An aspartate on a helix of the target draws a cluster of polar side chains from the starting nanobody, with leucines and aromatic residues close beside it. The target is a reverse transcriptase from Neoptera, possibly just one domain of the protein.

Target sequence: MLDSEDFDLTEAWKDIWERNCPALYKGLPCINSQPPGFDTRRKVWVTLNRIRTNTGKCAHSLHQWGKADSAACDCGAEEQTIQHIVTECPRRKYTGSLDDFLYATENVIRYIEELDLDI

Starting nanobody: QVQLQESGGGLVQAGGSLRLSCAVSGSSGHIINTGWYRQAPGKQREFVASINSLGRIYYRDSVKGRFTISRDNAKNTVYLQMNSLKPEDTAVYYCNALIREGDYLLDLELYWGQGTQVTVSS

Computed backbone of the complex, before any changes:
């Protein structure tokens, strides 16, 4: 079973952004040519885009790929998806606005840097 | 069904003012961005102003200082206050909204209004 390519996930997110936010992309100073978070270090950028696209190395995906014994989260949830980690998991959920992930705010970057999972 | 309805356009003399409104209805989703665009006859639609969910505001350079975008979250309405209007501001003005309609971060849809005519006479 194969992991997703990091570059493919990044390109998919860029494509979604460009199609859905043309005014933000074309008419705004900081968004026009580069998606938010583009200038973060590579590990942060990859993790950010995996969260944005609801993909990556979570227990659900690893179990589905045969690389983990269980899909469950250590918080007790039956399936540890990326969405679960970010929005539901009592140990790990992001406490700010989910919009912050679209804009790559300092809070989101810190959240990713402190996350105890290698997504 | 999400609908965007512009209002407030009309005929005004140069130097005058108009206030456009764009009411977003039919959505339980979270509005990520709202913006104003305009299109004069024979020209491409161009960006005018936007306000995002973080409250950041952007303007086309030619309208800075004359136009002000604002919103009322309780009414799901965005406004464009247009002062010191010039004949070159004559156009159909459209609003749009980018809305997250599901729980997933990228369940995004972009919606456009039907437009309202602004005509500035000299």
């Amino acid at each position: 079973m194969l992991d997703s390519e990091d570059f493919d996930l990044t390109e998919a997110w860029k494509d979604i952004w460009e199609r859905n936010c043309p005014a933000l992309y074309k008419g705004l100073p900081c968004i026009n040519s580069q998606p938010p978070g583009f200038d973060t270090r590579r590990k942060v950028w990859v993790t950010l885009n995996r969260i944005r696209t609801n993909t990556g190395k979570c227990a659900h995906s690893l179990h589905q790929w045969g690389k983990a014994d269980s899909a469950a989260c250590d918080c007790g949830a039956e399936e540890q998806t990326i969405q679960h980690i970010v929005t539901e998991c009592p140990r790990r959920k992001y406490t700010g606005s989910l919009d912050d992930f679209l804009y790559a705010t300092e809070n989101v970057i810190r959240y990713i840097e402190e996350l105890d999972l290698d997504i | 069904q999400v609908q965007l309805q512009e209002s407030g356009g009309g005929l005004v003399q140069a130097g005058g003012s108009l206030r456009l409104s764009c009411a977003v209805s039919g959505s339980s989703g979270h509005i990520i961005n709202t913006g104003w665009y305009r299109q004069a006859p024979g020209k491409q639609r161009e960006f005018v102003a936007s306000i995002n969910s973080l409250g950041r505001i952007y303007y086309r350079d030619s309208v800075k200082g004359r136009f002000t975008i604002s919103r009322d979250n309780a009414k799901n309405t965005v406004y464009l206050q247009m002062n010191s209007l010039k004949p070159e501001d004559t156009a159909v003005y459209y609003c749009n909204a980018l809305i997250r309609e599901g729980d997933y971060l990228l369940d995004l849809e972009l919606y456009w209004g039907q437009g309202t005519q602004v005509t500035v006479s000299s």

All structures and binding effects here are computed estimates that still need testing at the bench. Residues are numbered sequentially along each chain, not by an antibody scheme.

That aspartate, target Asp99, forms hydrogen bonds with the binder's His30 and Ser53 and a salt bridge with its Arg100. Nearby, binder Ile32, Asn52 and Leu54 meet target Tyr103, while Leu105 in CDR3 rests against target Ile51, Arg52, Leu98 and Phe101. Each step mutates the incumbent, the best design so far, and is compared with it.

Step 1 is R100Y/Y104D, both in CDR3. Binder Arg100 holds the salt bridge to target Asp99, and Tyr104 lies against target Asn54. Predicted affinity declines steeply from the incumbent's. No reliable pose emerges, so the new contacts are unknown. Removing a positive charge and adding a negative one probably suits this acidic patch poorly.

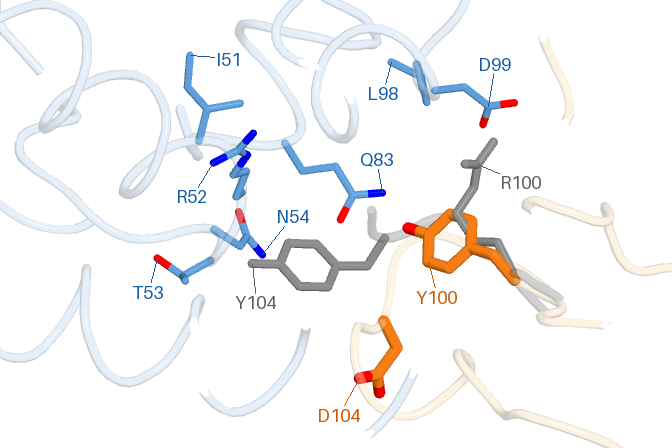
R100Y/Y104D, with old side chains in gray, new ones in orange, and target residues including Asn54 and Asp99 in blue. Only one of the repeated predictions is pictured each time, with dashes for its possible hydrogen bonds; the text counts only contacts that most of the models share.

Step 2 is S53M/L110A. Binder Ser53 in CDR2 hydrogen-bonds to target Asp99, and Leu110 in CDR3 grazes target Asn20. This variant is predicted to bind better and becomes the incumbent. Met53 lies against target Asp99 and Tyr103, while Ala110 makes no lasting contact. The pose shifts, adding packing from binder Ile32 to target Asp99 and Tyr103, and from Leu54 to target Thr105. Broader packing may repay the lost hydrogen bond in this pose, though neither mutation is tested alone.

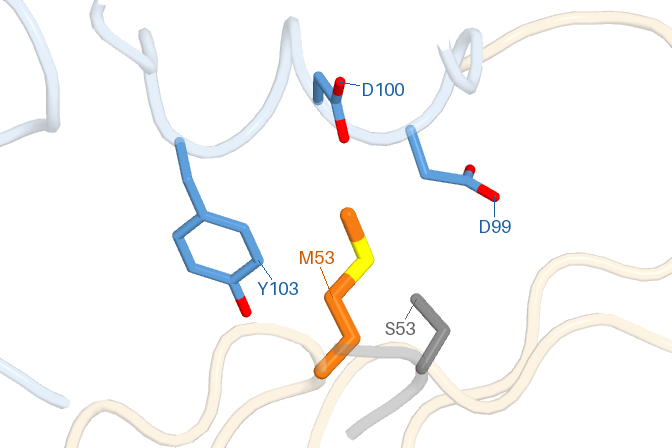
S53M beside target Asp99, Asp100 and Tyr103.

Step 3 is I32T/S50R/R100F/L105K. Binder Ile32 in CDR1 touches target Asp99, Leu102 and Tyr103, and Ser50 in CDR2 has no regular partner. Arg100 pairs with target Asp99, and Leu105 sits among target Arg52, Leu98, Phe101 and Leu102. Engineered into the incumbent, these mutations sharply loosen predicted binding. The complex cannot be modelled with confidence. Besides the lost salt bridge, a lysine facing hydrophobic residues and an arginine is a likely liability.

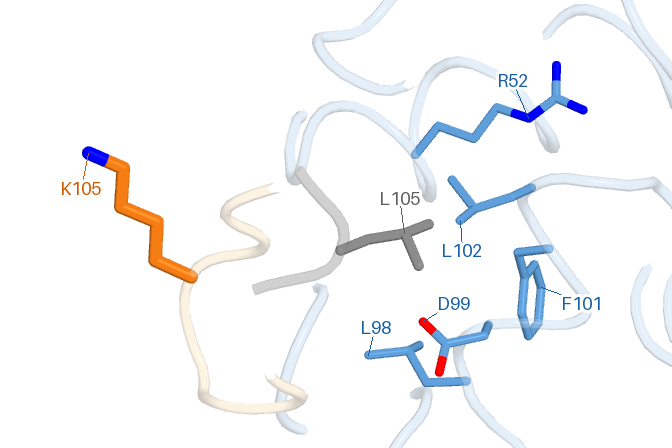
L105K near target Arg52, Leu98, Phe101 and Leu102.

Step 4 is M53S/D103N/Y104N/D107G. Binder Met53 covers target Asp99 and Tyr103. In CDR3, Asp103 makes a backbone hydrogen bond with target Gln83, Tyr104 touches target Asn54 and Gln83, and Asp107 has no stable partner. In terms of predicted binding, this is a large setback. Ser53 bonds to target Asp99 again and Asn103 bonds to and rests on Gln83, but Asn104 and Gly107 hold nothing. The pose moves, and the packing that Ile32 and Leu54 gained in step 2 disappears. Losing the tyrosine ring may matter, as may the flexibility that glycine brings to the loop.

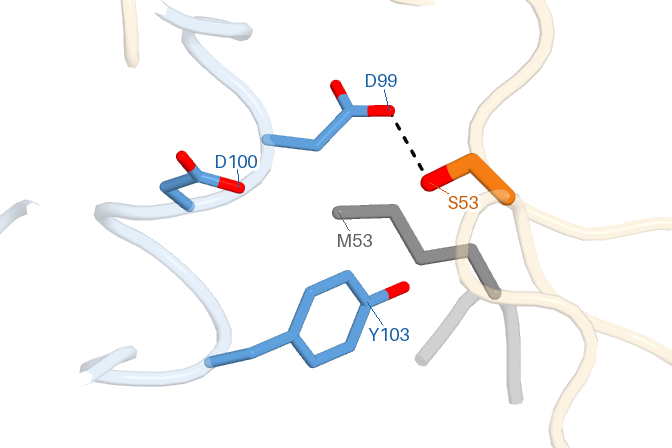
M53S beside target Asp99, Asp100 and Tyr103.

Step 5 is Y58D/D103Y. Binder Tyr58 in CDR2 has no consistent contact in the incumbent, and Asp103 makes its backbone bond with target Gln83. There is reason to expect much weaker binding. No dependable pose is found, and the old contacts do little to explain why, since a backbone bond could survive a change of side chain.

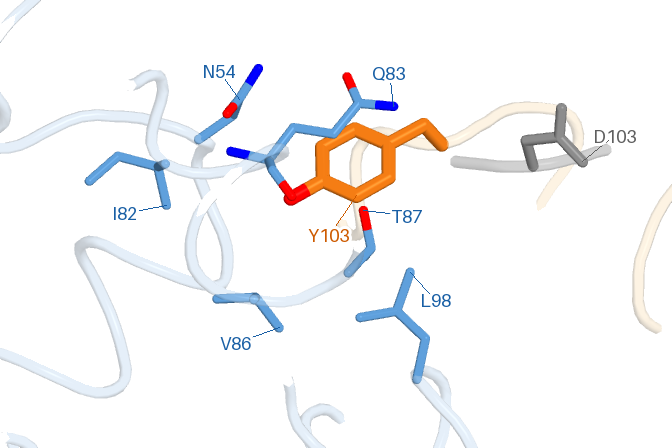
D103Y near target Gln83, Val86, Thr87 and Leu98.

Step 6 is M53F/R100P/Y104H/L108Q. Binder Met53 and Arg100 both meet target Asp99, with Met53 also on Tyr103. Binder Tyr104 touches target Asn54 and Gln83, and Leu108 in CDR3 brushes target Leu24. The computed consequence is that binding worsens greatly. The binder's placement becomes uncertain. Proline cannot make the salt bridge and restricts the backbone, which could be enough, but the other mutations may contribute.

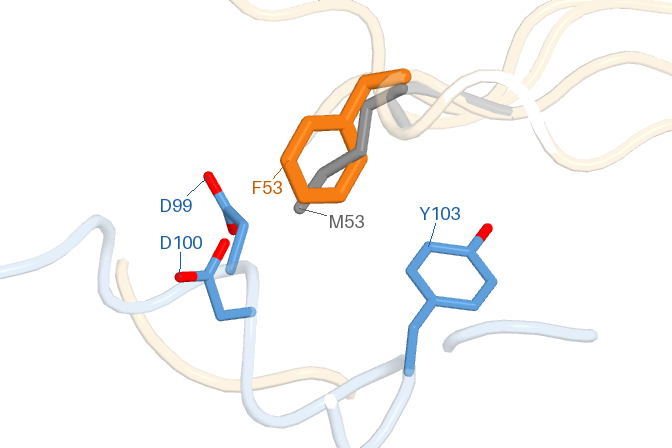
M53F beside target Asp99, Asp100 and Tyr103.

Step 7 is I32K/S50L/R100P/L106K. Binder Ile32 lies across target Asp99, Leu102 and Tyr103, Ser50 has no fixed partner, Arg100 pairs with target Asp99, and Leu106 in CDR3 touches target Thr53. Predicted affinity falls far below the incumbent's. There is no trustworthy pose to inspect. Added lysines apparently cannot make up for the arginine, perhaps because they replace hydrophobic side chains that were packed against the target.

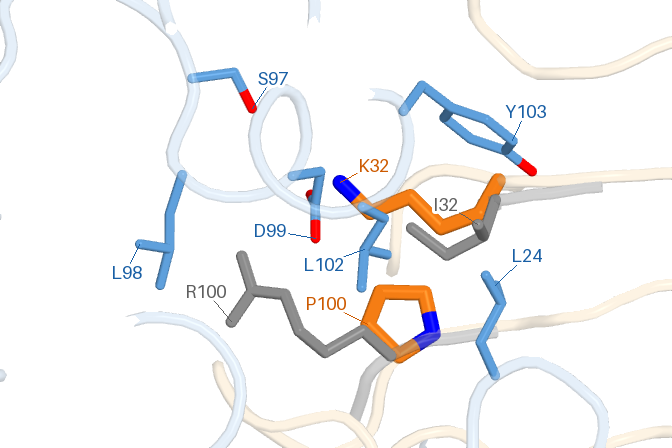
I32K/R100P near target Leu98, Asp99, Leu102 and Tyr103.

Step 8 is I32L/R100F. Binder Ile32 contacts target Asp99, Leu102 and Tyr103, and Arg100 supplies the salt bridge to Asp99. This variant is predicted to bind far worse. It too lacks a credible pose. Because leucine keeps the size and hydrophobicity of isoleucine, suspicion falls mainly on the lost arginine, although the change in branching could also count.

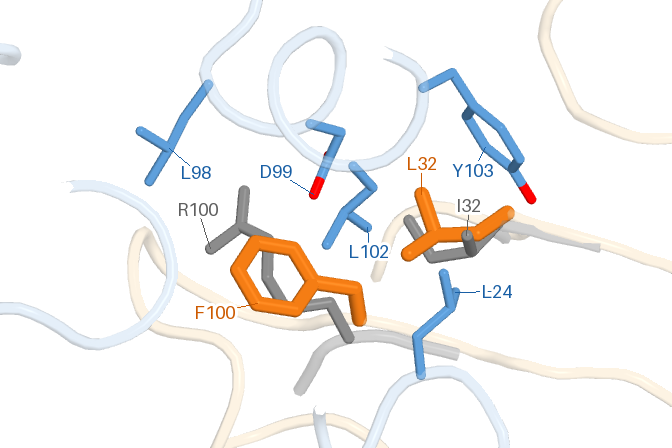
I32L/R100F near target Leu98, Asp99, Leu102 and Tyr103.

Step 9 is Y58R/N96S/D103F/E109D. Of the binder residues replaced, Asp103 has its backbone bond with target Gln83, while Tyr58 and the CDR3 residues Asn96 and Glu109 make no sustained contact. Introduced into the incumbent, these mutations greatly loosen modelled binding. No clear pose results, and the contacts offer little explanation. As in step 5, Tyr58 is replaced and binder position 103 turns aromatic, so either change may be poorly tolerated.

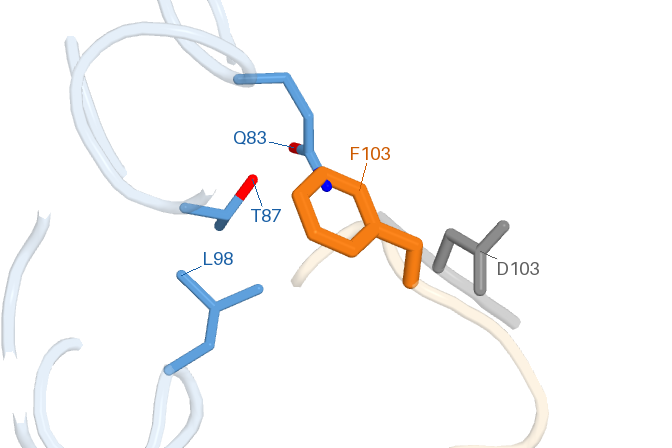
D103F near target Gln83, Thr87 and Leu98.

Step 10 is I32T/L105P. Binder Ile32 touches target Asp99, Leu102 and Tyr103, and Leu105 touches target Arg52, Leu98, Phe101 and Leu102. For predicted binding, the pair is a long way behind the incumbent. Thr32 stays against target Asp99 and Leu102 and makes a backbone hydrogen bond with Tyr103, while Pro105 keeps the leucine's partners except Leu102. Binder His30 and Arg100 gain packing on target Asp99 and Leu98, respectively. However, binder Asp103 loses its bond with target Gln83, and Leu106 leaves target Thr53, which suggests that proline distorts CDR3.

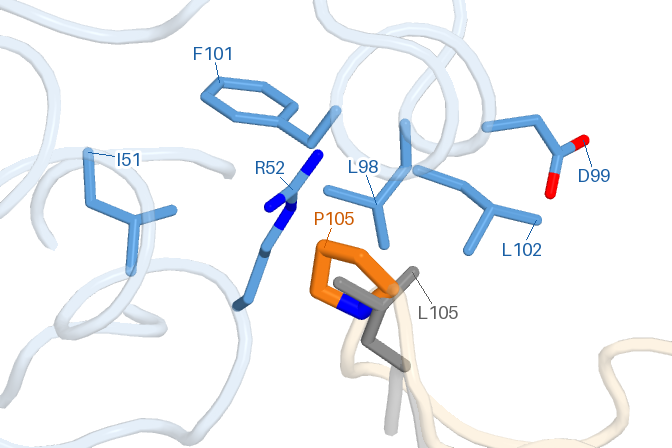
L105P among target Arg52, Leu98, Phe101 and Leu102.

Step 11 is M53S/D103N/L105F/A110L. Binder Met53 rests on target Asp99 and Tyr103, and Asp103 bonds through its backbone with target Gln83. Binder Leu105 contacts target Arg52, Leu98, Phe101 and Leu102, and Ala110 has no regular partner. Binding is expected to be stronger, and this variant becomes the incumbent.

In a shifted pose, Phe105 lies against target Gln83, Val86, Thr87 and Leu98 and makes a backbone hydrogen bond with Gln83. Binder Tyr104 gains packing on target Ile51 and Ile82 and a hydrogen bond to the Ile51 backbone. Binder Leu106 leaves target Thr53 for roughly the surface that Leu105 held. Ser53 bonds to target Asp99, Asn103 only skims Gln83, and Leu110 grazes Arg19, Asn20 and Ala23. Binder Ile32 loses its packing on target Tyr103, as Leu54 does on Thr105.

The larger ring probably reseats CDR3 over more hydrophobic surface. M53S and D103N also appear in step 4, with the opposite result, which points toward Phe105 and the retained Tyr104 without isolating either.

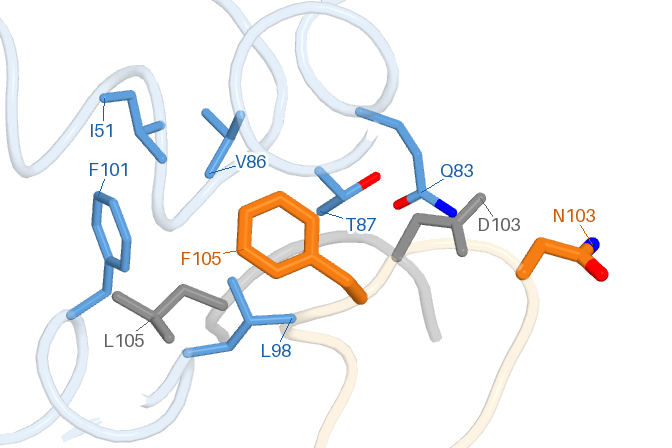
D103N/L105F near target Gln83, Val86, Thr87 and Leu98.

Step 12 is N33I/S50V/N52V/N103T. Binder Asn33 in CDR1 rests on target Ala23 and hydrogen-bonds to its backbone. Binder Ser50 brushes target Lys26, Asn52 in CDR2 touches target Tyr103, and Asn103 skims target Gln83. The calculation indicates that binding worsens severely. No convincing pose remains. Isoleucine cannot reproduce the asparagine's side-chain hydrogen bonding, and so many branched residues may fit poorly.

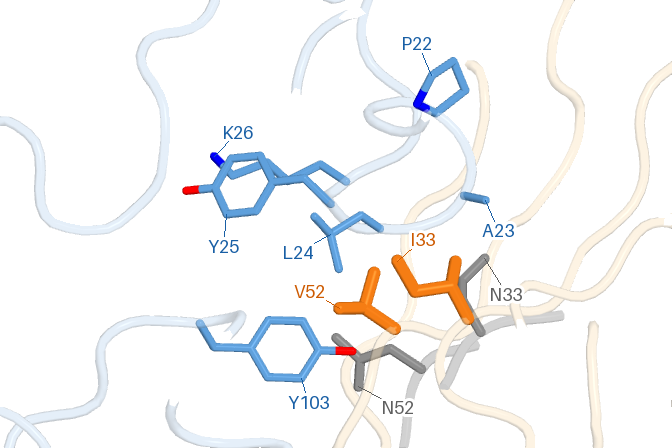
N33I/N52V near target Ala23, Lys26 and Tyr103.

Step 13 is S50D/S53P/F105Y/L106I. Binder Ser50 is at the edge of target Lys26, and Ser53 bonds to target Asp99. Phe105 occupies the target patch from Gln83 to Thr87 along with Leu98, and Leu106 contacts target Ile51, Arg52, Phe101 and Leu102. Predicted affinity drops well below the incumbent's. The pose is unresolved. Proline removes the hydroxyl that served Asp99, and even the conservative CDR3 changes might upset a close fit.

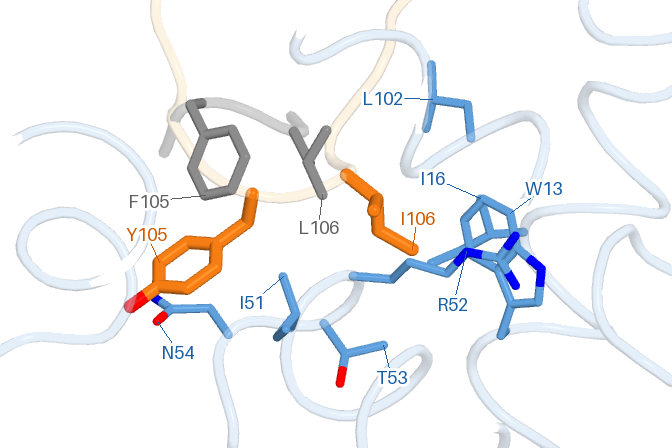
F105Y/L106I near target Ile51, Arg52, Asn54 and Leu102.

Step 14 is Y58L/F105N. Binder Tyr58 now lies against target Lys26, and Phe105 against target Gln83, Val86, Thr87 and Leu98. This variant is predicted to bind much worse. Its position on the target is uncertain. A small polar asparagine would cover that patch poorly, though the loss of Tyr58 may share the blame.

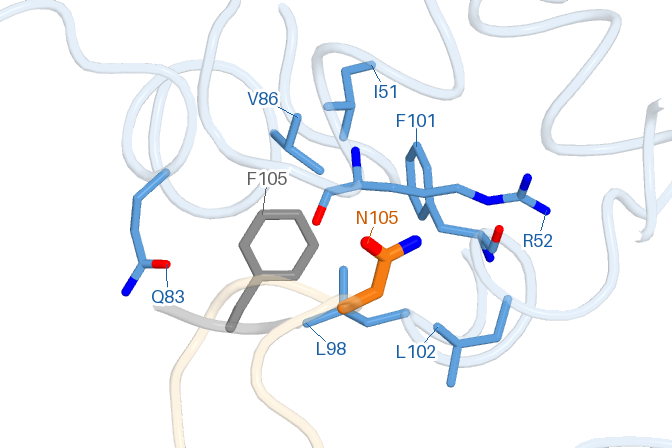
F105N near target Gln83, Val86, Leu98 and Phe101.

Step 15 is H30R/R100Y/Y104P/L110A. Binder His30 in CDR1 hydrogen-bonds to target Asp99, while Arg100 pairs with Asp99 and touches target Leu98. Tyr104 contacts target Ile51, Asn54, Ile82 and Gln83, and Leu110 grazes target Arg19, Asn20 and Ala23. Built into the incumbent, these mutations loosen predicted binding drastically.

Arg30 takes over the salt bridge to target Asp99, and Tyr100 hydrogen-bonds to it. Pro104 moves to target Leu98 and Leu102, and Ala110 loses touch. In the shifted pose, binder Asn103 and Phe105 reach target Arg52, with Phe105 also meeting Leu102. Meanwhile, binder Asn33 loses its packing on target Ala23, Tyr37 its bond to the target Pro22 backbone, and binder Leu98 its contact with target Asn20. A relocated salt bridge apparently cannot offset these losses and that of Tyr104.

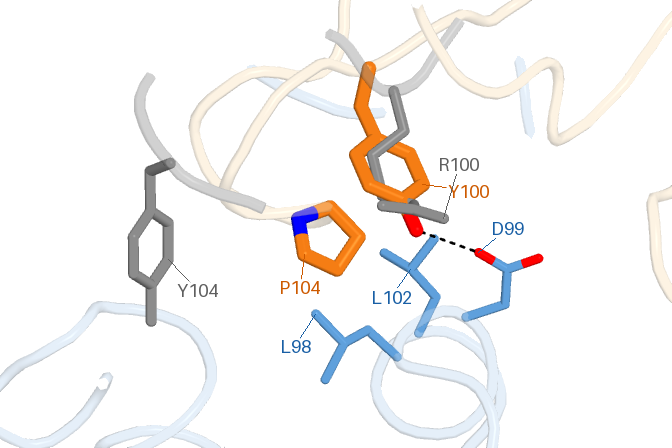
R100Y/Y104P near target Leu98, Asp99 and Leu102.

The best design overall is the one from step 11: QVQLQESGGGLVQAGGSLRLSCAVSGSSGHIINTGWYRQAPGKQREFVASINSLGRIYYRDSVKGRFTISRDNAKNTVYLQMNSLKPEDTAVYYCNALIREGNYFLDLELYWGQGTQVTVSS

It undoes both mutations of step 2, so it differs from the start only by D103N/L105F. It is predicted to bind far better than the start, with moderate confidence in the modelled interface.

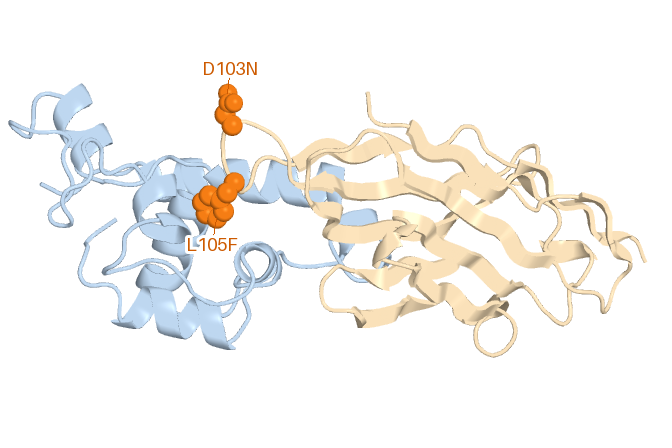
The final complex, with the target in pale blue, the binder in pale orange, and the side chains changed by D103N/L105F as orange spheres.

For this target, the predictions favor a polar cluster around its Asp99, made of binder His30, Ser53 and especially Arg100, with Ile32 alongside to cover target Leu102. In CDR3 they favor large aromatic and hydrophobic side chains: Tyr104 toward target Ile51 and Ile82, Phe105 on target Val86, Thr87 and Leu98, and Leu106 toward target Phe101 and Leu102. Asparagine suits binder position 103 in that setting. At the edge, binder Asn33 and the framework's Tyr37 bond to the backbone of target Ala23 and Pro22, while Phe47 and Tyr58 rest against target Lys26.

The predictions disfavor replacing binder Arg100, Tyr104 or Tyr58, putting proline in CDR3, making binder position 103 aromatic, and placing charged or small polar side chains at 105. Every such change comes with other mutations, so these cautions rest on patterns across variants and not on isolated effects.